Target, a tail completion protein from an uncultured Caudovirales phage: MSELPTVYEFSTNVADAKPPQPLPTGEYRATVRGIEPAVSKSSGNQMAVISYFVSPDQYPADYVDGNPEGTTSNFYLSLVDNPRNIWLLKQMCEMHGVVASKRINLTEFMGQDVVVSVSHEDYQGMPQARFRPVRAV

Starting antibody Fv: VH: QVQLVESGGGLVQPGRSLRLSCAASGFTFSSYFMHWVRQVPGKGLEWVSGISNIRDGTVYADFVKGRFTIARDNAKNSLFLQMNSLRAEDTALYYCAKESYLDDDPVSAFDVWGQGTTVTVSS VL: AIQMTQSPSSLSASVGDRVTITCRTSQTISRALNWYQQKPGKAPKLLIYDASNLHSGVPSRFSGSGYGTDFTLTISSLQPEDFATYFCQQYYDFPLAFGQGTKVEIK

Structure prediction before any mutation:
Amino acid sequence: MSELPTVYEFSTNVADAKPPQPLPTGEYRATVRGIEPAVSKSSGNQMAVISYFVSPDQYPADYVDGNPEGTTSNFYLSLVDNPRNIWLLKQMCEMHGVVASKRINLTEFMGQDVVVSVSHEDYQGMPQARFRPVRAV
Amino acid sequence: QVQLVESGGGLVQPGRSLRLSCAASGFTFSSYFMHWVRQVPGKGLEWVSGISNIRDGTVYADFVKGRFTIARDNAKNSLFLQMNSLRAEDTALYYCAKESYLDDDPVSAFDVWGQGTTVTVSS
Amino acid sequence: AIQMTQSPSSLSASVGDRVTITCRTSQTISRALNWYQQKPGKAPKLLIYDASNLHSGVPSRFSGSGYGTDFTLTISSLQPEDFATYFCQQYYDFPLAFGQGTKVEIK
């Protein structure tokens, strides 16, 4: 009975590994792949967490380190019941082809397409891609 | 670095028009709600107008009464305020302001401001 | 439109004093209130957002509290660099609105 080896050799020096590049800034077509209700731990505010997906066929030619299965980012949609937020929520519903009404079924967002804007934010010294919906496709 | 730079202010007669511009750099302009806020020297701050990153939706203060139009050009990272039918009470320092976005809390806080451009309306 | 009233309009205090500024609103705004500091000749600077959250880089001597219609900004130990005018701002409903300001002078 042979045992597996304990020493492994890789094609590159593991000490030289670099974090993957985030999706470049720009506008992309995104699909809602998830939406879940949530409550802010800091404020108690009601929210929905929307997972937007950008397919890899949209990657810029110079974005060679991207995930070949696509890129996801979460967007936090406020569900707080105040007039400013209700105005924004109407825009979100209409942009996603969801009927804006007194009662909103979050599951109607699933599978809808929108255009997102991608920005970068630093997280622990590394840039992270952040998606924000901007208009209907 | 995140920066907002206003321009287009000046001296103008009542009833005339001006167009203010705000050049943005250091952030993805198309991702953020943008605003104009004005201040008469020695007095308080007065919100003028905002334009959302969501469908370019616009909102205006009541004193605007259809005289001002806010617009954005995301390809040029630029915010605009078209001011028509100007009145003496429109004399102020006009700021461009960027709204923050926080993952955990949906706030309308102005986290970046320009240094402003002065509009003087007098005969 | 939501009316915003700050008290006092101005104050003088010594270095090391605890300073409290209030903002009252004409209707409930939940916790949708921000505080800004403005020094002469400068643009406003965000201090506190959502009533009580300290903005990045703001000294811990600043704090905010309140809910509904009554809000406070507190400076626990006033420093010479805190000479400024302070504004509250609501984001509950359009049109957005600022308080008239509180000028803090250091003796």

H: and L: mark the antibody's heavy and light chains, numbered sequentially; unprefixed residues are the target's. The site had a helical face, where CDR-H2 and CDR-L3 met Arg84, Trp87 and their neighbours. Beside it, CDR-H1 and CDR-H3 met strands bearing Tyr76, Ser117, Arg130 and Arg132, and CDR-H3 also reached the Ser42 loop. All structures and effects on binding were computed predictions, never measurements.

## Candidate 1

Between the starting sequence and its H:glycine 57 to alanine variant, the better predicted binder was the variant. Glycine had only grazed Trp87, whereas alanine packed against Trp87 and Gln91, and nearby H:Arg55 gained a hydrogen bond to Gln91. The methyl group probably filled a small gap beside the helix. This became the parent sequence.

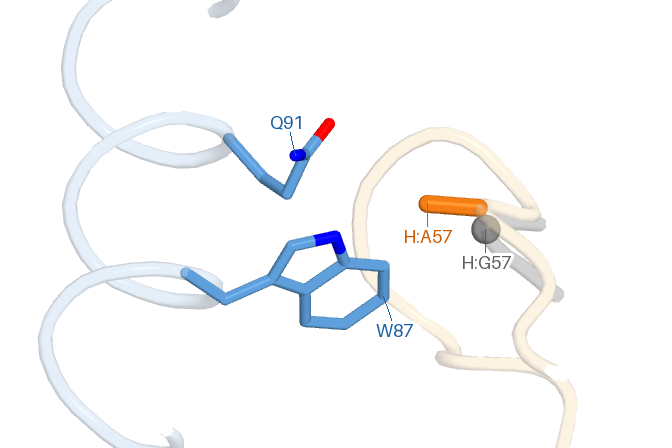
H:glycine 57 to alanine beside Trp87 and Gln91, with the old side chain gray, the new one orange and target residues blue. The close-ups each come from a single predicted structure, whose polar contacts are dashed; the description keeps to bonds found in a majority of the models.

## Candidate 2

With H:asparagine 53 to glutamine, H:aspartate 103 to proline and L:asparagine 53 to lysine, predicted engagement improved. In CDR-H3, proline kept the packing on Tyr76 and gave up a salt bridge to Arg130, but removed a negative charge near Glu121. L:Lys53 made a new hydrogen bond to the Ser42 backbone, while H:Gln53 remained marginal. This comparison could not apportion credit, and all three were carried forward.

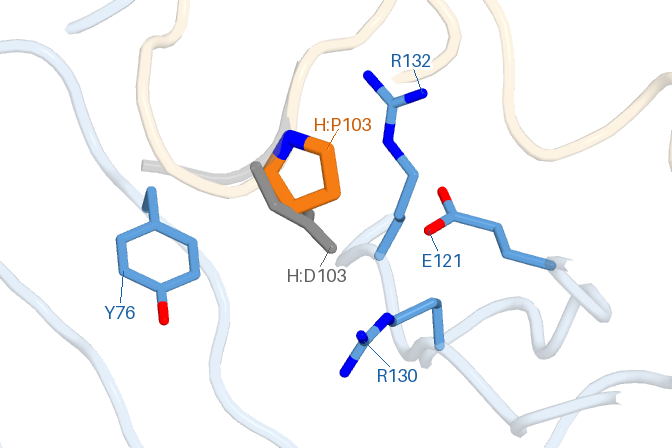
H:aspartate 103 to proline with Tyr76, Glu121, Arg130 and Arg132.

## Candidate 3

Introducing H:alanine 109 to tryptophan gave tighter predicted binding. Neither residue steadily touched the target, so the bulky ring may have acted by reshaping CDR-H3. H:Pro103 gained packing on Tyr123 and a backbone hydrogen bond to Arg130, although H:Tyr101 lost its contacts with Phe75 and Tyr76. The tryptophan joined the parent sequence.

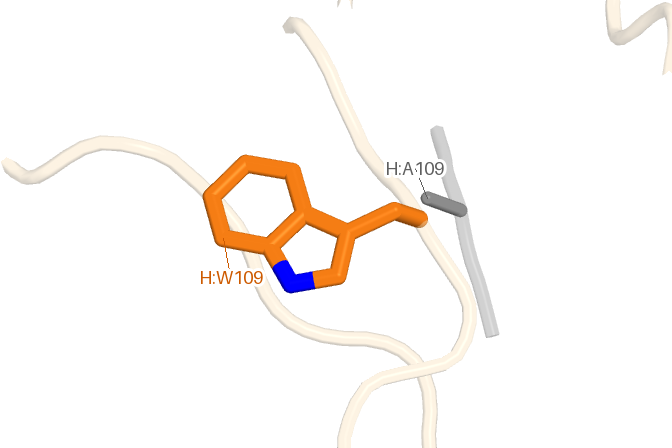
H:alanine 109 to tryptophan, with no target residue close enough to draw.

## Candidate 4

Against a variant combining H:serine 30 to asparagine, H:arginine 55 to phenylalanine and L:arginine 31 to tyrosine, the parent sequence was predicted to bind far better. H:Phe55 kept the backbone hydrogen bond with Val134 but could supply neither the Glu94 salt bridge nor the Gln91 hydrogen bond. L:Tyr31 lost the bond to the Ser43 backbone, while H:Asn30 added one to Glu27. Losing either arginine might explain the drop.

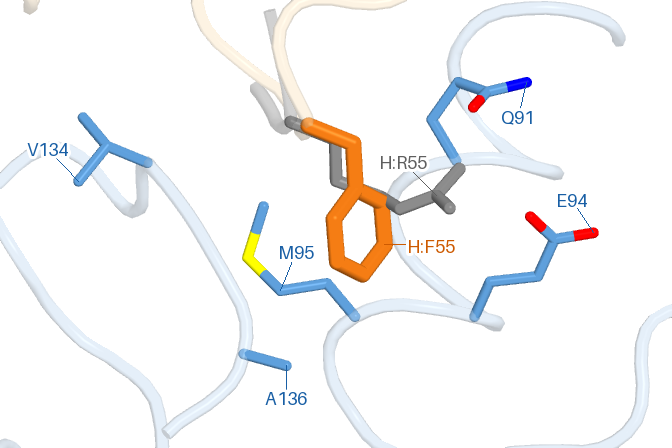
H:arginine 55 to phenylalanine with Gln91, Glu94, Met95 and Val134.

## Candidate 5

Changing H:glutamine 53 to valine greatly reduced predicted engagement. In the parent sequence, glutamine now packed against Val134; valine barely reached it. The shorter, branched side chain probably could not span the gap, despite being more hydrophobic.

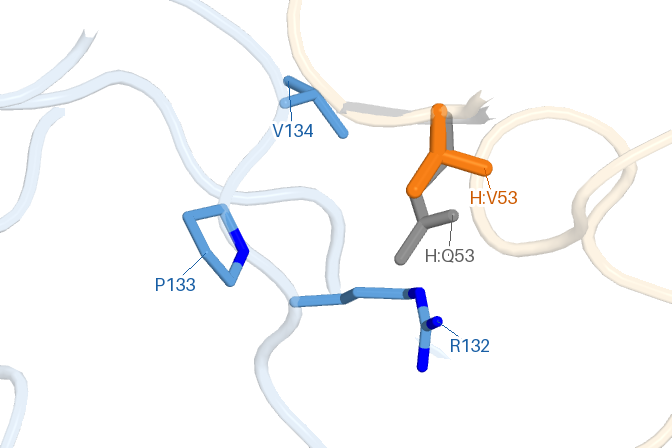
H:glutamine 53 to valine near Arg132, Pro133 and Val134.

## Candidate 6

When H:phenylalanine 33 to proline was introduced, predicted binding held about steady. Phenylalanine had packed on Trp87, and proline made no lasting contact. Several other antibody residues had also covered Trp87, which may have made this ring dispensable. The parent sequence was retained.

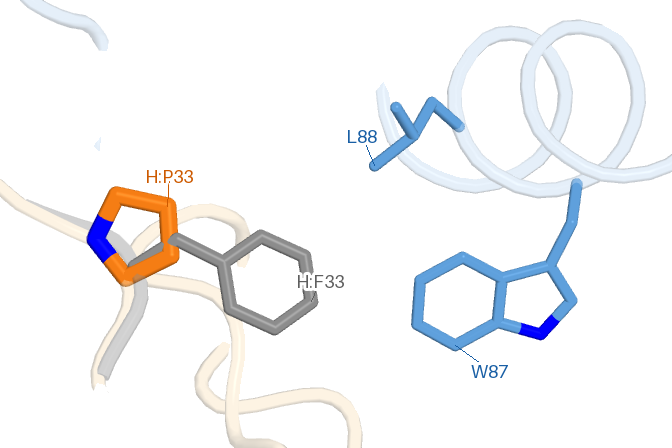
H:phenylalanine 33 to proline beside Trp87 and Leu88.

## Candidate 7

Of the parent sequence and the H:proline 106 to isoleucine variant, the parent was by far the better predicted binder. Proline had rested on Tyr76 and Ser78. Isoleucine kept Ser78 but traded Tyr76 for Val80 and Asn85. Proline restricts the backbone, so its removal may have unsettled CDR-H3.

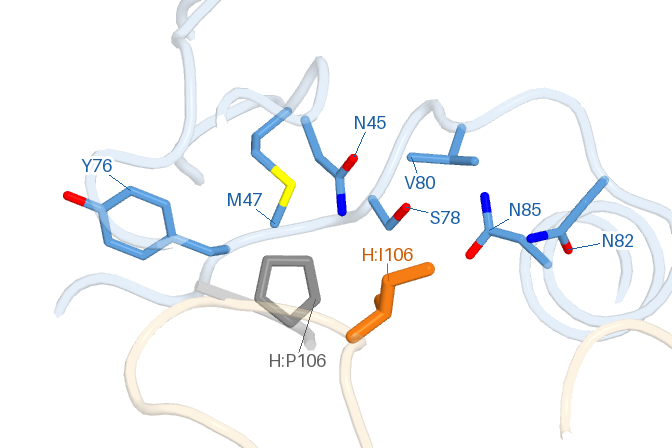
H:proline 106 to isoleucine among Tyr76, Ser78, Val80 and Asn85.

## Candidate 8

The substitution H:tyrosine 32 to aspartate reduced predicted engagement. In the parent sequence, this CDR-H1 tyrosine packed on Arg132 and hydrogen bonded to Ser119, Glu121 and Arg132. Aspartate offered only a salt bridge to Arg132. Matching the charge apparently did not replace a ring and a hydroxyl able to both donate and accept hydrogen bonds.

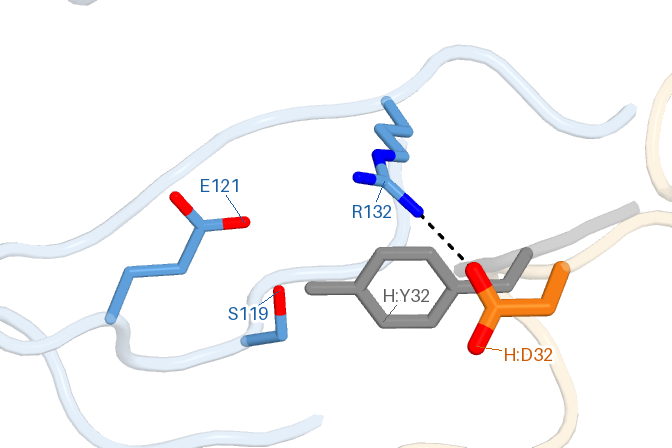
H:tyrosine 32 to aspartate with Ser119, Glu121 and Arg132.

## Candidate 9

Introducing H:tyrosine 101 to arginine loosened predicted binding. The CDR-H3 tyrosine had lain against Arg132, whereas arginine only brushed Ser78 and Leu88. H:Tyr32 also lost its bonds to Glu121 and Arg132. An aromatic face suits the flat, charged end of an arginine, and that pairing was probably missed.

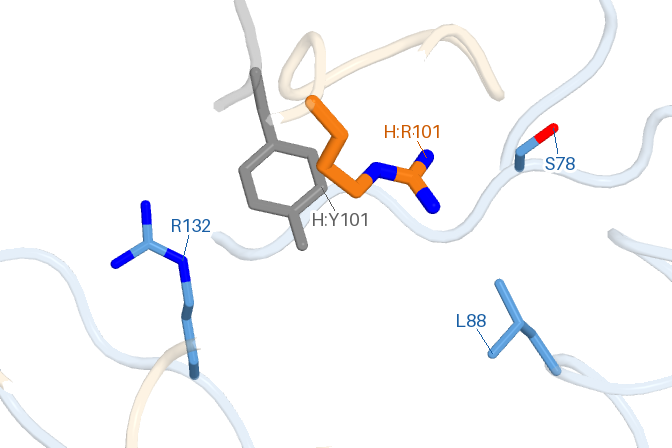
H:tyrosine 101 to arginine with Ser78, Leu88 and Arg132.

## Candidate 10

Between the parent sequence and a variant with H:tyrosine 32 to arginine, H:serine 52 to aspartate and L:tyrosine 91 to methionine, the prediction strongly favored the parent. H:Arg32 replaced tyrosine's hydrogen bonds with a like charge beside Arg132. H:Asp52 still packed on Trp87, but L:Met91 largely lost tyrosine's contact with Arg84. Repulsion and lost packing could both have contributed.

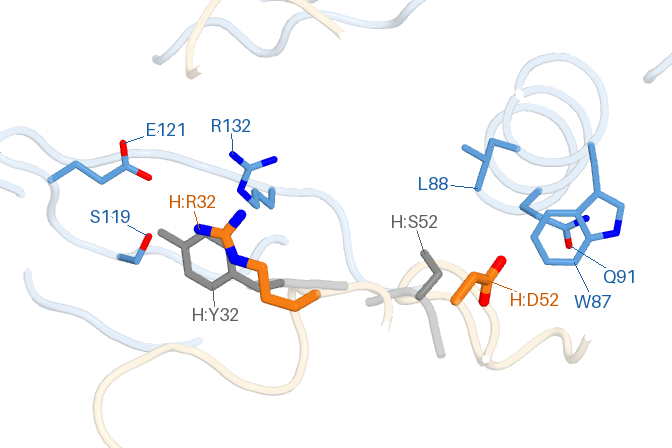
H:tyrosine 32 to arginine and H:serine 52 to aspartate, with Trp87, Gln91, Ser119, Glu121 and Arg132.

## Candidate 11

With H:tyrosine 101 to leucine, predicted engagement fell sharply. Leucine still packed on Arg132, though H:Tyr32 lost its bond to that residue. Together with candidate 9, this suggested a preference for the aromatic ring itself. The contacts did not explain why leucine fared worse than arginine.

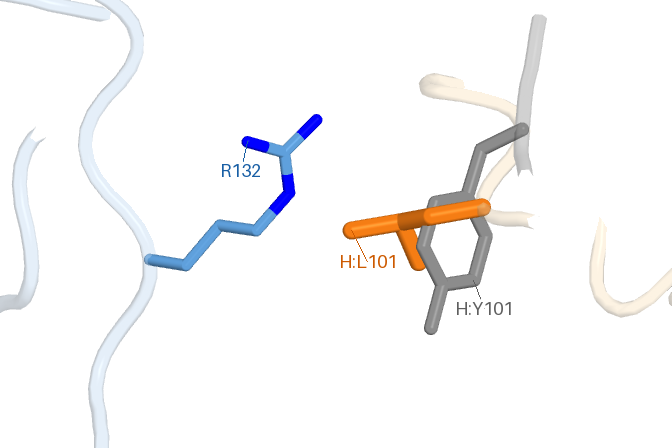
H:tyrosine 101 to leucine beside Arg132.

## Candidate 12

Introducing H:threonine 28 to valine, H:proline 106 to serine and L:lysine 53 to tyrosine gave much looser predicted binding. H:Val28 kept Ser119 and added Thr25, but H:Ser106 lost the packing on Tyr76 and Ser78, and L:Tyr53 lost the bond to Ser42. The result echoed candidate 7, without isolating the proline's share.

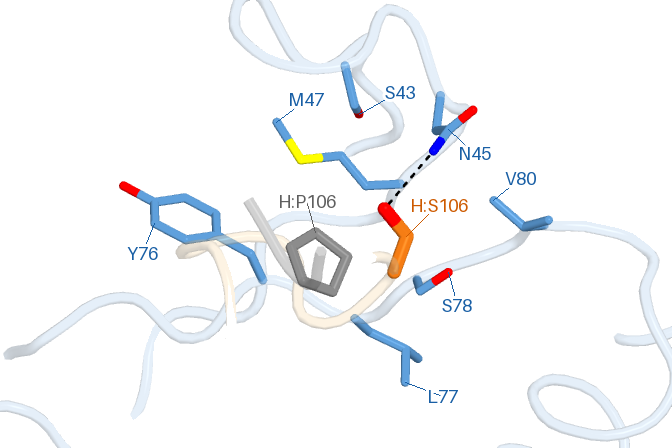
H:proline 106 to serine near Asn45, Tyr76, Ser78 and Val80.

## Candidate 13

Of the parent sequence and the reversion H:proline 103 to aspartate, the better predicted binder was the parent. Aspartate formed salt bridges with Arg130 and Arg132, but sat near Glu121 again and lost the Tyr123 packing and the backbone bond to Arg130. This isolated one substitution from candidate 2: proline helped in this background, perhaps by stiffening the loop and avoiding repulsion.

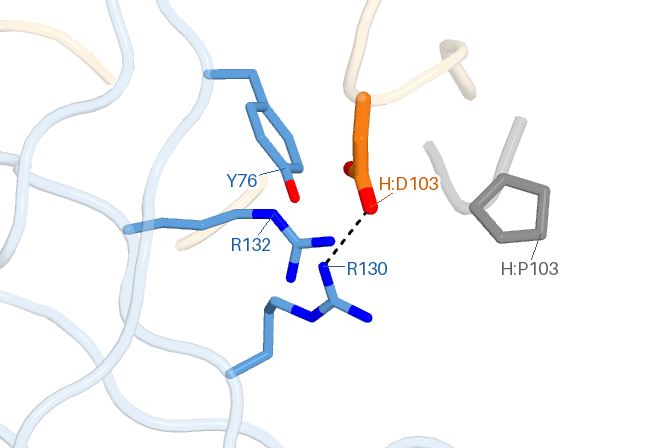
H:proline 103 to aspartate with Tyr76, Arg130 and Arg132, the old binder laid onto the new pose.

## Candidate 14

Combining H:threonine 28 to alanine, H:serine 31 to threonine and L:tyrosine 91 to glutamine greatly reduced predicted engagement. H:Ala28 drew back from Ser119, H:Thr31 exchanged the Ser117 hydrogen bond for packing on Arg132, and L:Gln91 hydrogen bonded to Arg84 instead of packing on it. No single substitution could be blamed.

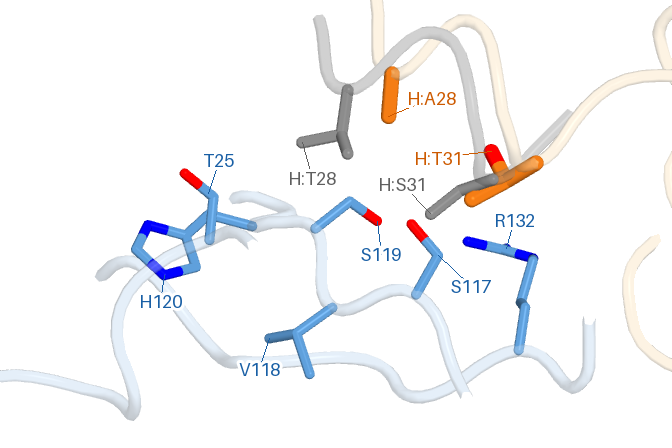
H:serine 31 to threonine and H:threonine 28 to alanine near Thr25, Ser117, Ser119 and Arg132.

## Candidate 15

When H:tyrosine 32 to serine was introduced, predicted binding loosened markedly. Serine kept a hydroxyl but none of tyrosine's contacts with Ser119, Glu121 and Arg132, presumably for lack of reach. Aspartate's salt bridge may explain its milder loss at this position.

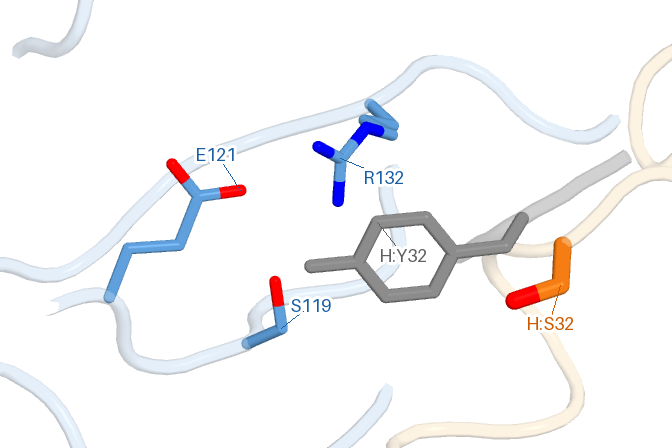
H:tyrosine 32 to serine with Ser119, Glu121 and Arg132.

## The final design

Candidate 3 was the best overall, with a confidently modelled interface and far better predicted binding than the start. It carried H:Gln53, H:Ala57, H:Pro103, H:Trp109 and L:Lys53.

Final sequence: VH: QVQLVESGGGLVQPGRSLRLSCAASGFTFSSYFMHWVRQVPGKGLEWVSGISQIRDATVYADFVKGRFTIARDNAKNSLFLQMNSLRAEDTALYYCAKESYLPDDPVSWFDVWGQGTTVTVSS VL: AIQMTQSPSSLSASVGDRVTITCRTSQTISRALNWYQQKPGKAPKLLIYDASKLHSGVPSRFSGSGYGTDFTLTISSLQPEDFATYFCQQYYDFPLAFGQGTKVEIK

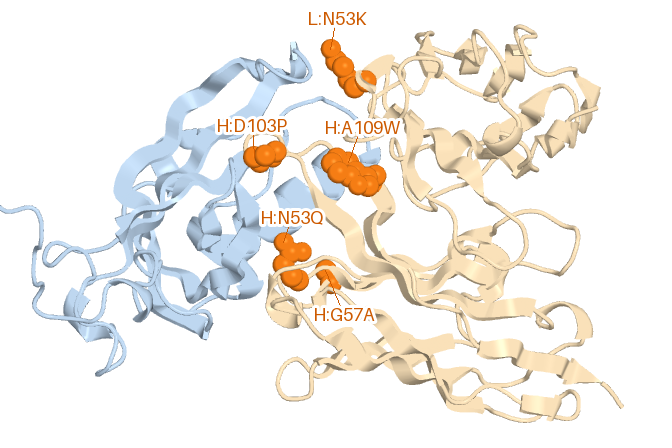
The final complex, target pale blue and binder pale orange, with side chains that differ from the start as orange spheres.

On the strands, the predictions favored tyrosines at H:32 and H:101 against Arg132, the long side chain of H:Gln53 against Val134, and prolines at H:103 and H:106 against Tyr123 and Tyr76. Bulky H:Trp109 seemed to help indirectly.

On the helical face, they favored a methyl at H:57 beside Trp87, while the ring of H:Phe33 appeared optional. H:Ile54 packed there too but was never varied. Evidence for H:Arg55 at Glu94, L:Tyr91 at Arg84, and L:Arg31 and L:Lys53 at the Ser42 loop was weaker, because these changed only in combinations.

The predictions argued against shortening H:53 to valine, removing either tyrosine ring from Arg132, or replacing the CDR-H3 prolines. Above all, they disfavored trading a well-fitted ring for a salt bridge to the target's arginines, which lay close to acidic Glu121.